# Designing a minibinder against a hemerythrin-like protein

The target is a hemerythrin-like metal-binding protein from Cellulosilyticum.

Target sequence: MKWKSSYAIGVEAIDKQHERLFDISERIEELFLLPGHMDKFDEIVEIIEELKAYVIYHFNEEQQLMEKIQYPKYFSHLVEHQDFIEKINDFDLHELDHAQQQQLRELVDFIMTWLVEHVLEKDKAFATYCREKNM

Starting binder sequence: QSEEKFLKRLKKVFRQLKQLADKHDLDEDDIDKIEDKAVRMFKKNPNSEAVRTIHKPAERFLKKLLAEEEAAQ

Computed backbone of the complex, before any changes:
Amino acid sequence: MKWKSSYAIGVEAIDKQHERLFDISERIEELFLLPGHMDKFDEIVEIIEELKAYVIYHFNEEQQLMEKIQYPKYFSHLVEHQDFIEKINDFDLHELDHAQQQQLRELVDFIMTWLVEHVLEKDKAFATYCREKNM
Amino acid sequence: QSEEKFLKRLKKVFRQLKQLADKHDLDEDDIDKIEDKAVRMFKKNPNSEAVRTIHKPAERFLKKLLAEEEAAQ
């Protein structure tokens, strides 16, 4: 999935992390486009684990900013982040065999679609709060 | 033993957050939801670091609110 400038919320550190998530997803998409390379399964899984780890890192960074300014919706974000982490961890990548590459694509699409929806609604609301408080 | 102490401390943090919720414009339903998740995670795996990813941030948030309460007096 490609980054769009309309996804920017106006908090530079967070916007850079959002762009990084899209960069990781583009690397995975490039591997999905390679024909007949069954050995790419392990490489795709490795980069998906990188994506999942970066999502968790990003959530922690976002939460620290919200904590610093005592954002009133902080606990709402904690709930949403934990719900998402539970969903992506229910997907056991190591039980998949190499014939199940479509399921890897479905997981990546789920992660990126969720992130876009979260950014457009919740992270933009946070950015608006920050501007109103001159943060 | 240490597991019981951890669970007691975890629940105390969320109880205090709920006591301060109205004053600081926090949603008690969201605080309840995240506490329930933390307790469920702890019961499933008491040795998991995953519970601490909820507990530590919540404790820091509480400490900041308590410091504001003290400064306002």

All structures here are computer models, and the binding outcomes are predicted from them rather than measured.

## Design 1: Pro57→Ser

Pro57→Ser, in the binder's third helix, leaves the modelled interaction about as strong as in the starting sequence, which serves as the reference. Proline only grazes the target's Glu67 and Tyr74, whereas the serine hydrogen-bonds to both, and binder Lys64 comes to rest against target Gln70. The new bonds may simply replace those the polar groups would otherwise make with water. The change is not kept.

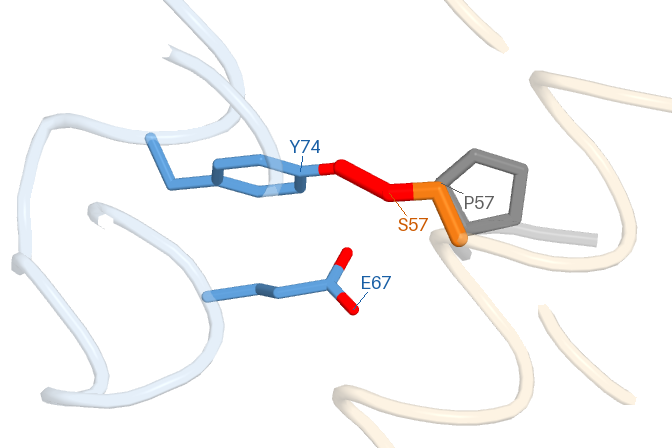
Pro57→Ser beside target Glu67 and Tyr74, with the old side chain in gray, the new one in orange and target residues in blue. The close-ups each come from a single predicted structure, whose polar contacts are dashed; the text counts only contacts that most of the models share.

## Design 2: Phe61→Leu

With Phe61→Leu, also in the third helix, the modelled interaction gets much weaker. The phenylalanine ring lies against the target's Glu67, Gln70, Tyr74 and Phe75, but leucine reaches only Phe75. Binder Leu26 also loses target Pro72. New contacts elsewhere, including a salt bridge from binder Asp27 to target Lys73, do not compensate. Hydrophobicity alone seems insufficient here: a broad, flat ring probably covers this partly aromatic surface better than a branched chain can. Phe61 stays.

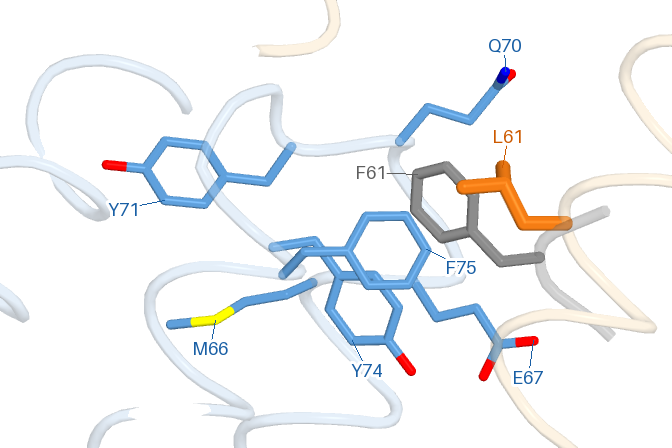
Phe61→Leu amid target Met66, Glu67, Gln70, Tyr71, Tyr74 and Phe75.

## Design 3: Phe61→Pro

Phe61→Pro is expected to hurt binding. Proline retains the target's Glu67 and Tyr74 but gives up Gln70 and Phe75, and binder Leu26 again parts from Pro72. Binder Pro57 gains a backbone hydrogen bond to Tyr74 and a contact with Leu78.

Neither replacement spans the whole patch that phenylalanine covers, which may explain both losses. Proline also tends to disturb helices, yet it costs less than leucine, a difference the contacts do not clearly explain. The reference is unchanged.

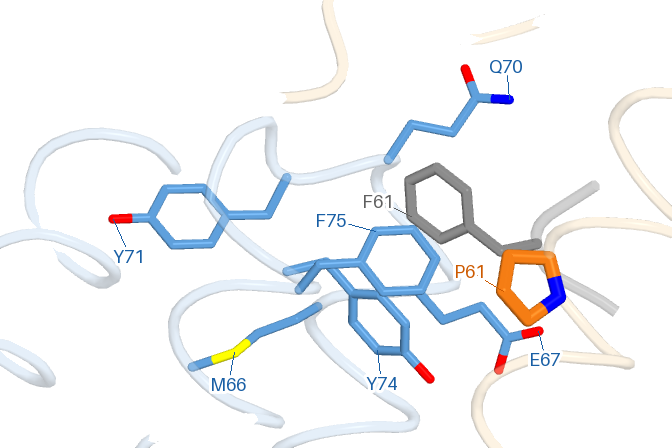
Phe61→Pro with target Met66, Glu67, Gln70, Tyr71, Tyr74 and Phe75.

## Design 4: Asp25→Pro

The modelled interaction gets weaker with Asp25→Pro, in the loop between the binder's first and second helices. Aspartate scarcely reaches the target's Pro72. The new proline sits against it, but neighbouring binder Leu26 loses its own contact there, while Lys64 picks up target Gln70. Proline restricts the backbone and may force a less suitable loop shape, although the contacts alone do not establish the cause. Asp25 is retained.

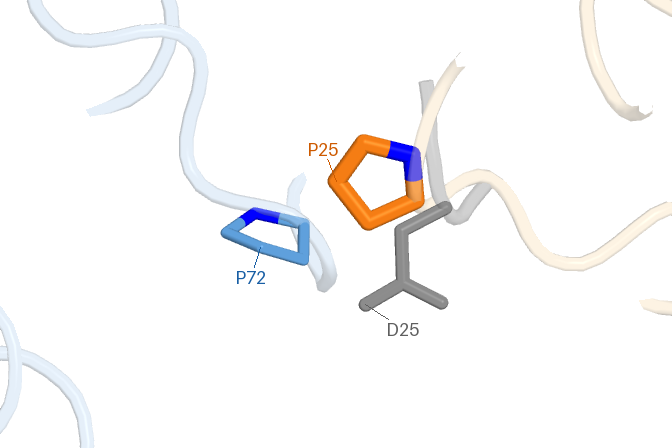
Asp25→Pro next to target Pro72.

## Design 5: Ile31→Thr

Ile31→Thr, in the binder's second helix, is expected to hurt considerably. Both side chains touch the target's Phe75, but threonine brings a hydroxyl group to a nonpolar ring, where it probably sheds water without finding a good replacement partner. Binder Asp30 also loses Phe75, and Met41 takes over from Ile54 against target Gln82. A contact can evidently persist while its chemistry becomes less suitable. The change is dropped.

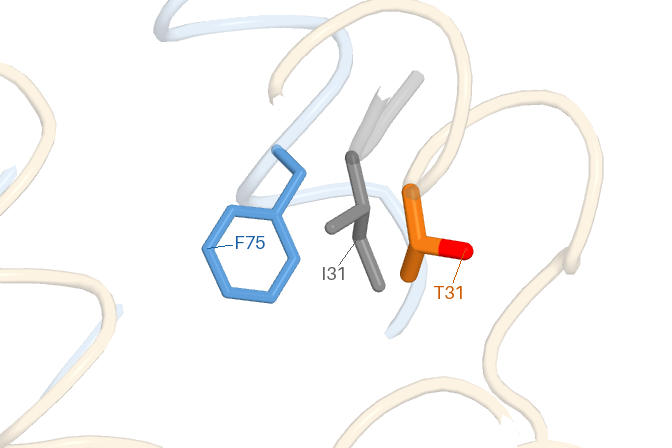
Ile31→Thr beside target Phe75.

## Design 6: Ile34→Ala

Ile34→Ala, one turn farther along the second helix, is expected to help. Isoleucine lies against the target's Leu78, Val79 and Gln82, whereas alanine meets Phe75. The surrounding contacts rearrange too: binder Ile54 reaches Leu78, Met41 reaches Gln82, and Asp30 exchanges its contact with Phe75 for a salt bridge to target Lys73.

A plausible reading is that the bulky isoleucine props the surfaces apart, and that a methyl group lets the binder settle into a better fit. This design becomes the reference.

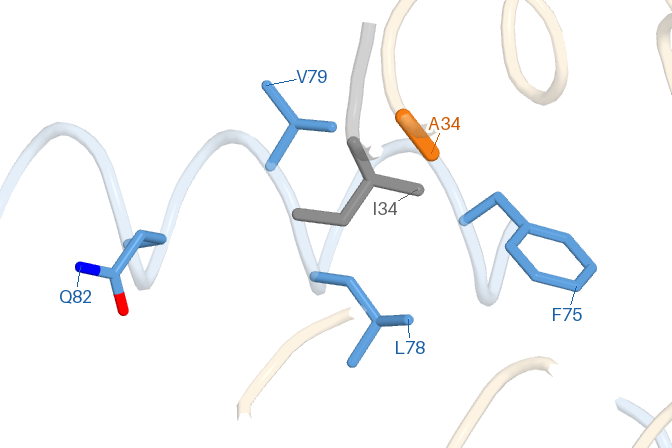
Ile34→Ala among target Phe75, Leu78, Val79 and Gln82.

## Design 7: Glu68→Asn

Glu68→Asn, late in the binder's third helix, makes no appreciable difference to predicted binding. The shorter, neutral asparagine hydrogen-bonds to the target's Gln70 just as glutamate does, so that bond does not require a negative charge. Binder Pro57 slips away from target Tyr74 at no evident cost. The reference keeps Glu68.

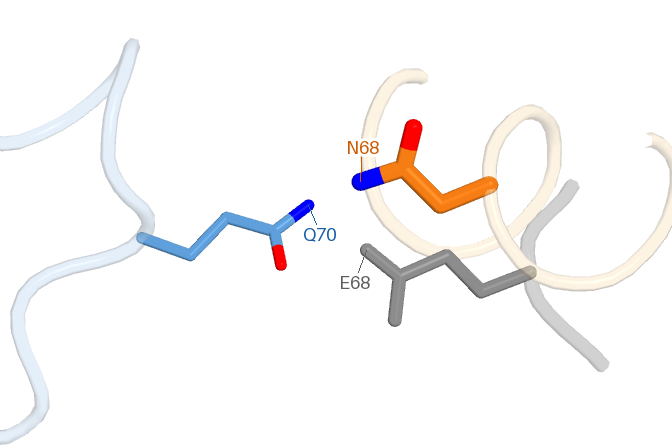
Glu68→Asn near target Gln70.

## Design 8: Pro57→Ser

When Pro57→Ser is made with Ala34 in place, the modelled interaction gets stronger. In this reference, proline touches the target's Tyr74 and Leu78, and serine keeps only Leu78. The new contacts appear in the binder's loop, where Asp27 settles against target Pro72 and Lys73 and forms a hydrogen bond between its backbone and that of Pro72. Meanwhile, binder Leu26 leaves Pro72, Asp30 loses its salt bridge to Lys73, and Lys37 leaves target Gln82.

Removing proline may relax the third helix and let the binder reseat itself. Since the same change is neutral in Design 1, its benefit appears to depend on the fit that Ala34 allows. The reference now carries Ile34→Ala/Pro57→Ser.

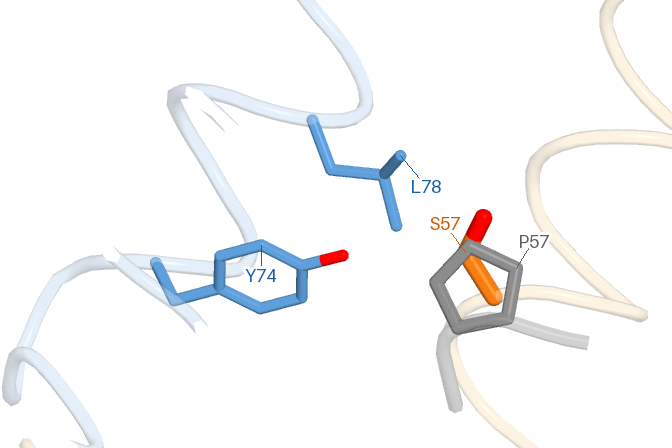
Pro57→Ser alongside target Tyr74 and Leu78.

## Design 9: Arg60→Lys

After Arg60→Lys, in the binder's third helix, the modelled interaction is essentially unchanged. Both side chains are long and positively charged, and each lies along the target's Glu67 and forms a salt bridge with it. Arginine's guanidinium group seems to offer nothing special here. With no gain from the change, Arg60 remains.

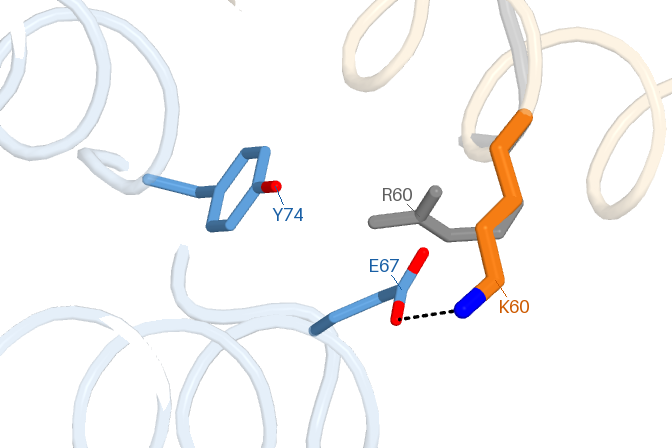
Arg60→Lys with target Glu67 and Tyr74.

## Design 10: Lys64→Leu

Lys64→Leu, a turn farther along that helix, is expected neither to help nor to hurt. Lysine donates hydrogen bonds to the backbone of the target's Glu67 and Lys68. Leucine cannot do this and rests against Glu67 instead. The lost bonds may be worth little in competition with water, or the new packing may offset them. Lys64 stays in the reference.

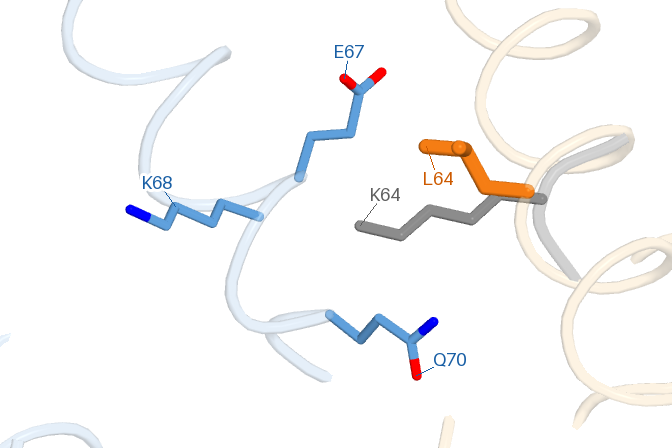
Lys64→Leu near target Glu67, Lys68 and Gln70.

## Design 11: Ile31→Val

Predicted binding holds steady with Ile31→Val. Valine, shorter by a carbon, only brushes the target's Phe75, but Phe14 from the binder's first helix now meets the ring and may make up the difference. Valine resembles threonine in size and shape, which points to polarity as the problem in Design 5. That comparison is imperfect, because the reference has since changed. Ile31 is kept.

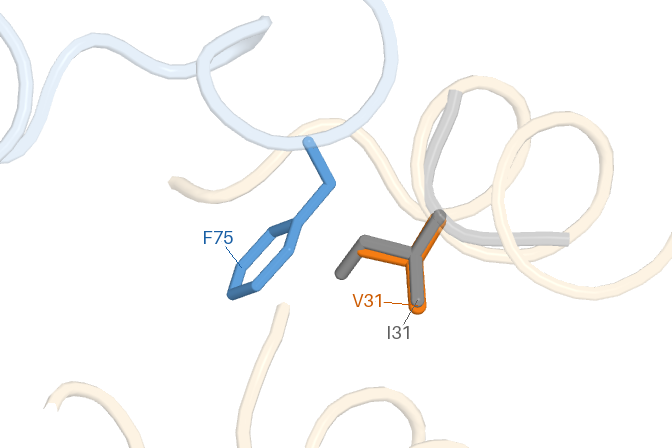
Ile31→Val facing target Phe75.

## Design 12: Lys37→Ile

Lys37→Ile, in the binder's second helix, has little effect on the modelled interaction. Lysine lies against the target's Val79 and Asp83 and forms a salt bridge with the latter. Isoleucine retains only Val79. Surface salt bridges often contribute little because water solvates the separate charges so well, and a hydrocarbon side chain is a reasonable partner for valine. The reference retains Lys37.

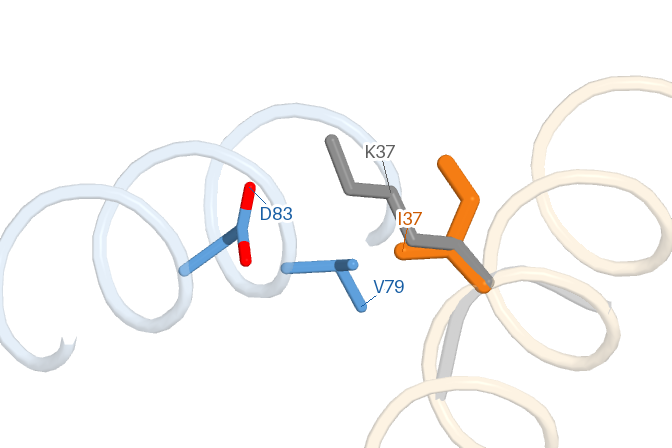
Lys37→Ile beside target Val79 and Asp83.

## Design 13: Ile31→Leu

The modelled interaction gets neither stronger nor weaker with Ile31→Leu. Leucine preserves isoleucine's contact with the target's Phe75, and binder Phe14 again joins in. Taken with the valine and threonine results, this suggests that position 31 needs a nonpolar side chain but is flexible about its branching. The change is not carried forward.

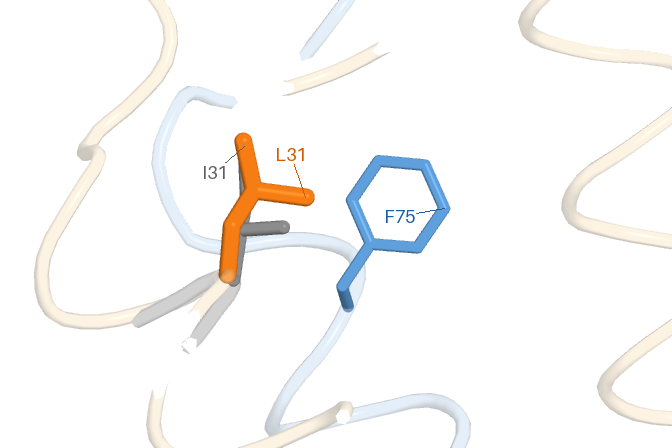
Ile31→Leu against target Phe75.

## Design 14: Arg60→Tyr

Arg60→Tyr leaves predicted binding about where it stands in the reference. Tyrosine still lies against the target's Glu67 but cannot form arginine's salt bridge, and binder Lys64 loses its hydrogen bond to the Glu67 backbone. Arginine, lysine and tyrosine all cover Glu67 and fare alike, so positive charge appears dispensable at this position. Arg60 stays.

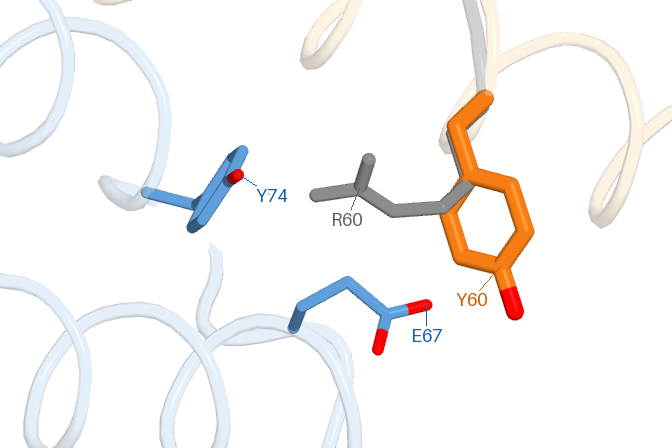
Arg60→Tyr next to target Glu67 and Tyr74.

## Design 15: Glu68→Trp

Glu68→Trp is expected to be roughly neutral. Glutamate's hydrogen bond to the target's Gln70 disappears, and tryptophan finds no lasting contact with the target. Binder Lys64 switches from a hydrogen bond with the backbone of target Glu67 to a salt bridge with its side chain. Position 68 probably lies at the rim of the interface, where a large ring has nothing to fill. The reference is unchanged.

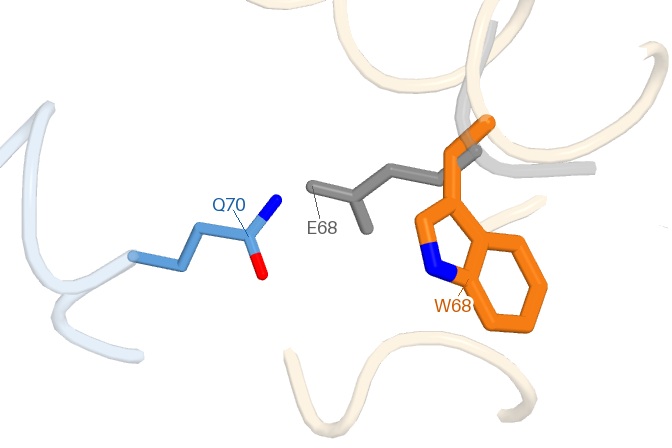
Glu68→Trp in the vicinity of target Gln70.

## Design 16: Glu68→Gln

With Glu68→Gln, the modelled interaction stays about the same. Glutamine keeps glutamate's length and its hydrogen bond to the target's Gln70 while removing the charge. As asparagine and tryptophan are also tolerated, neither the charge nor the bond seems to matter much. Glu68 is retained.

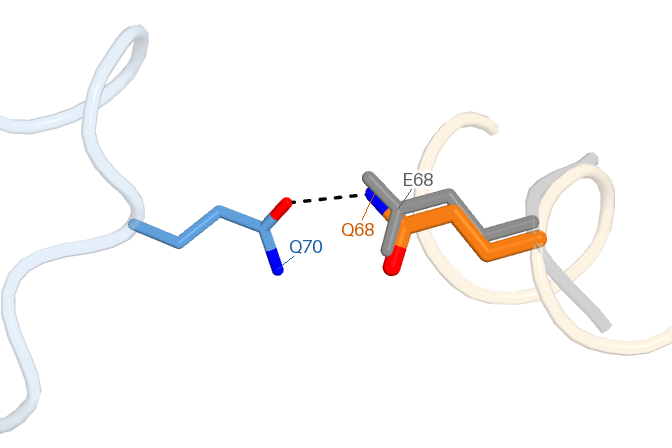
Glu68→Gln beside target Gln70.

## The final design and what the target favors

The best design overall is Design 8, carrying Ile34→Ala/Pro57→Ser. It is predicted to bind far more strongly than the starting sequence, and its interface is modelled with confidence.

Final binder sequence: QSEEKFLKRLKKVFRQLKQLADKHDLDEDDIDKAEDKAVRMFKKNPNSEAVRTIHKSAERFLKKLLAEEEAAQ

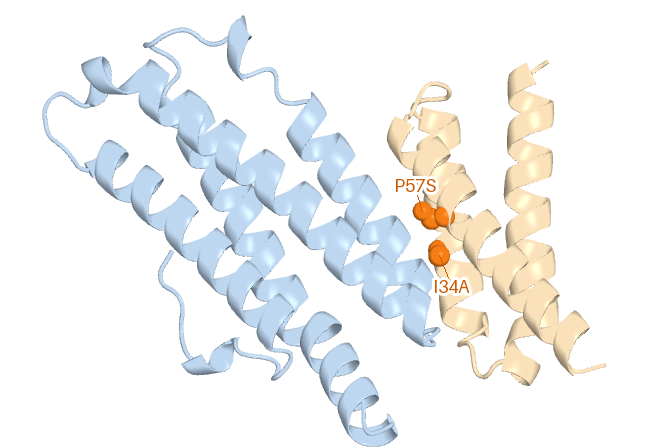
The whole final complex, with the target in pale blue, the binder in pale orange and the side chains that differ from the start as orange spheres.

The predictions favor a nonpolar centre built around the target's Phe75, which binder Leu17, Ile31, Ala34 and Phe61 all touch. Position 61 does best with phenylalanine, whose ring also reaches target Glu67, Gln70 and Tyr74. Position 31 accepts isoleucine, valine or leucine. Position 34 benefits from a small alanine, and with that in place, position 57 prefers serine to proline beside target Leu78. Binder Ile54 extends the packing across target Leu78, Val79 and Gln82, while Asp27 and Asp30 hold the stretch from Pro72 to Ser76, although these three positions are not tested directly.

The charged binder positions 37, 60, 64 and 68 are forgiving: each can give up its salt bridge or hydrogen bonds individually at little predicted cost, and none of the replacements brings a gain. The predictions argue against leucine or proline at 61, polar threonine at 31, the bulk of isoleucine at 34, and proline in the loop at 25. Overall, they favor close fit and nonpolar contact around Phe75 over extra polar bonds at the edges.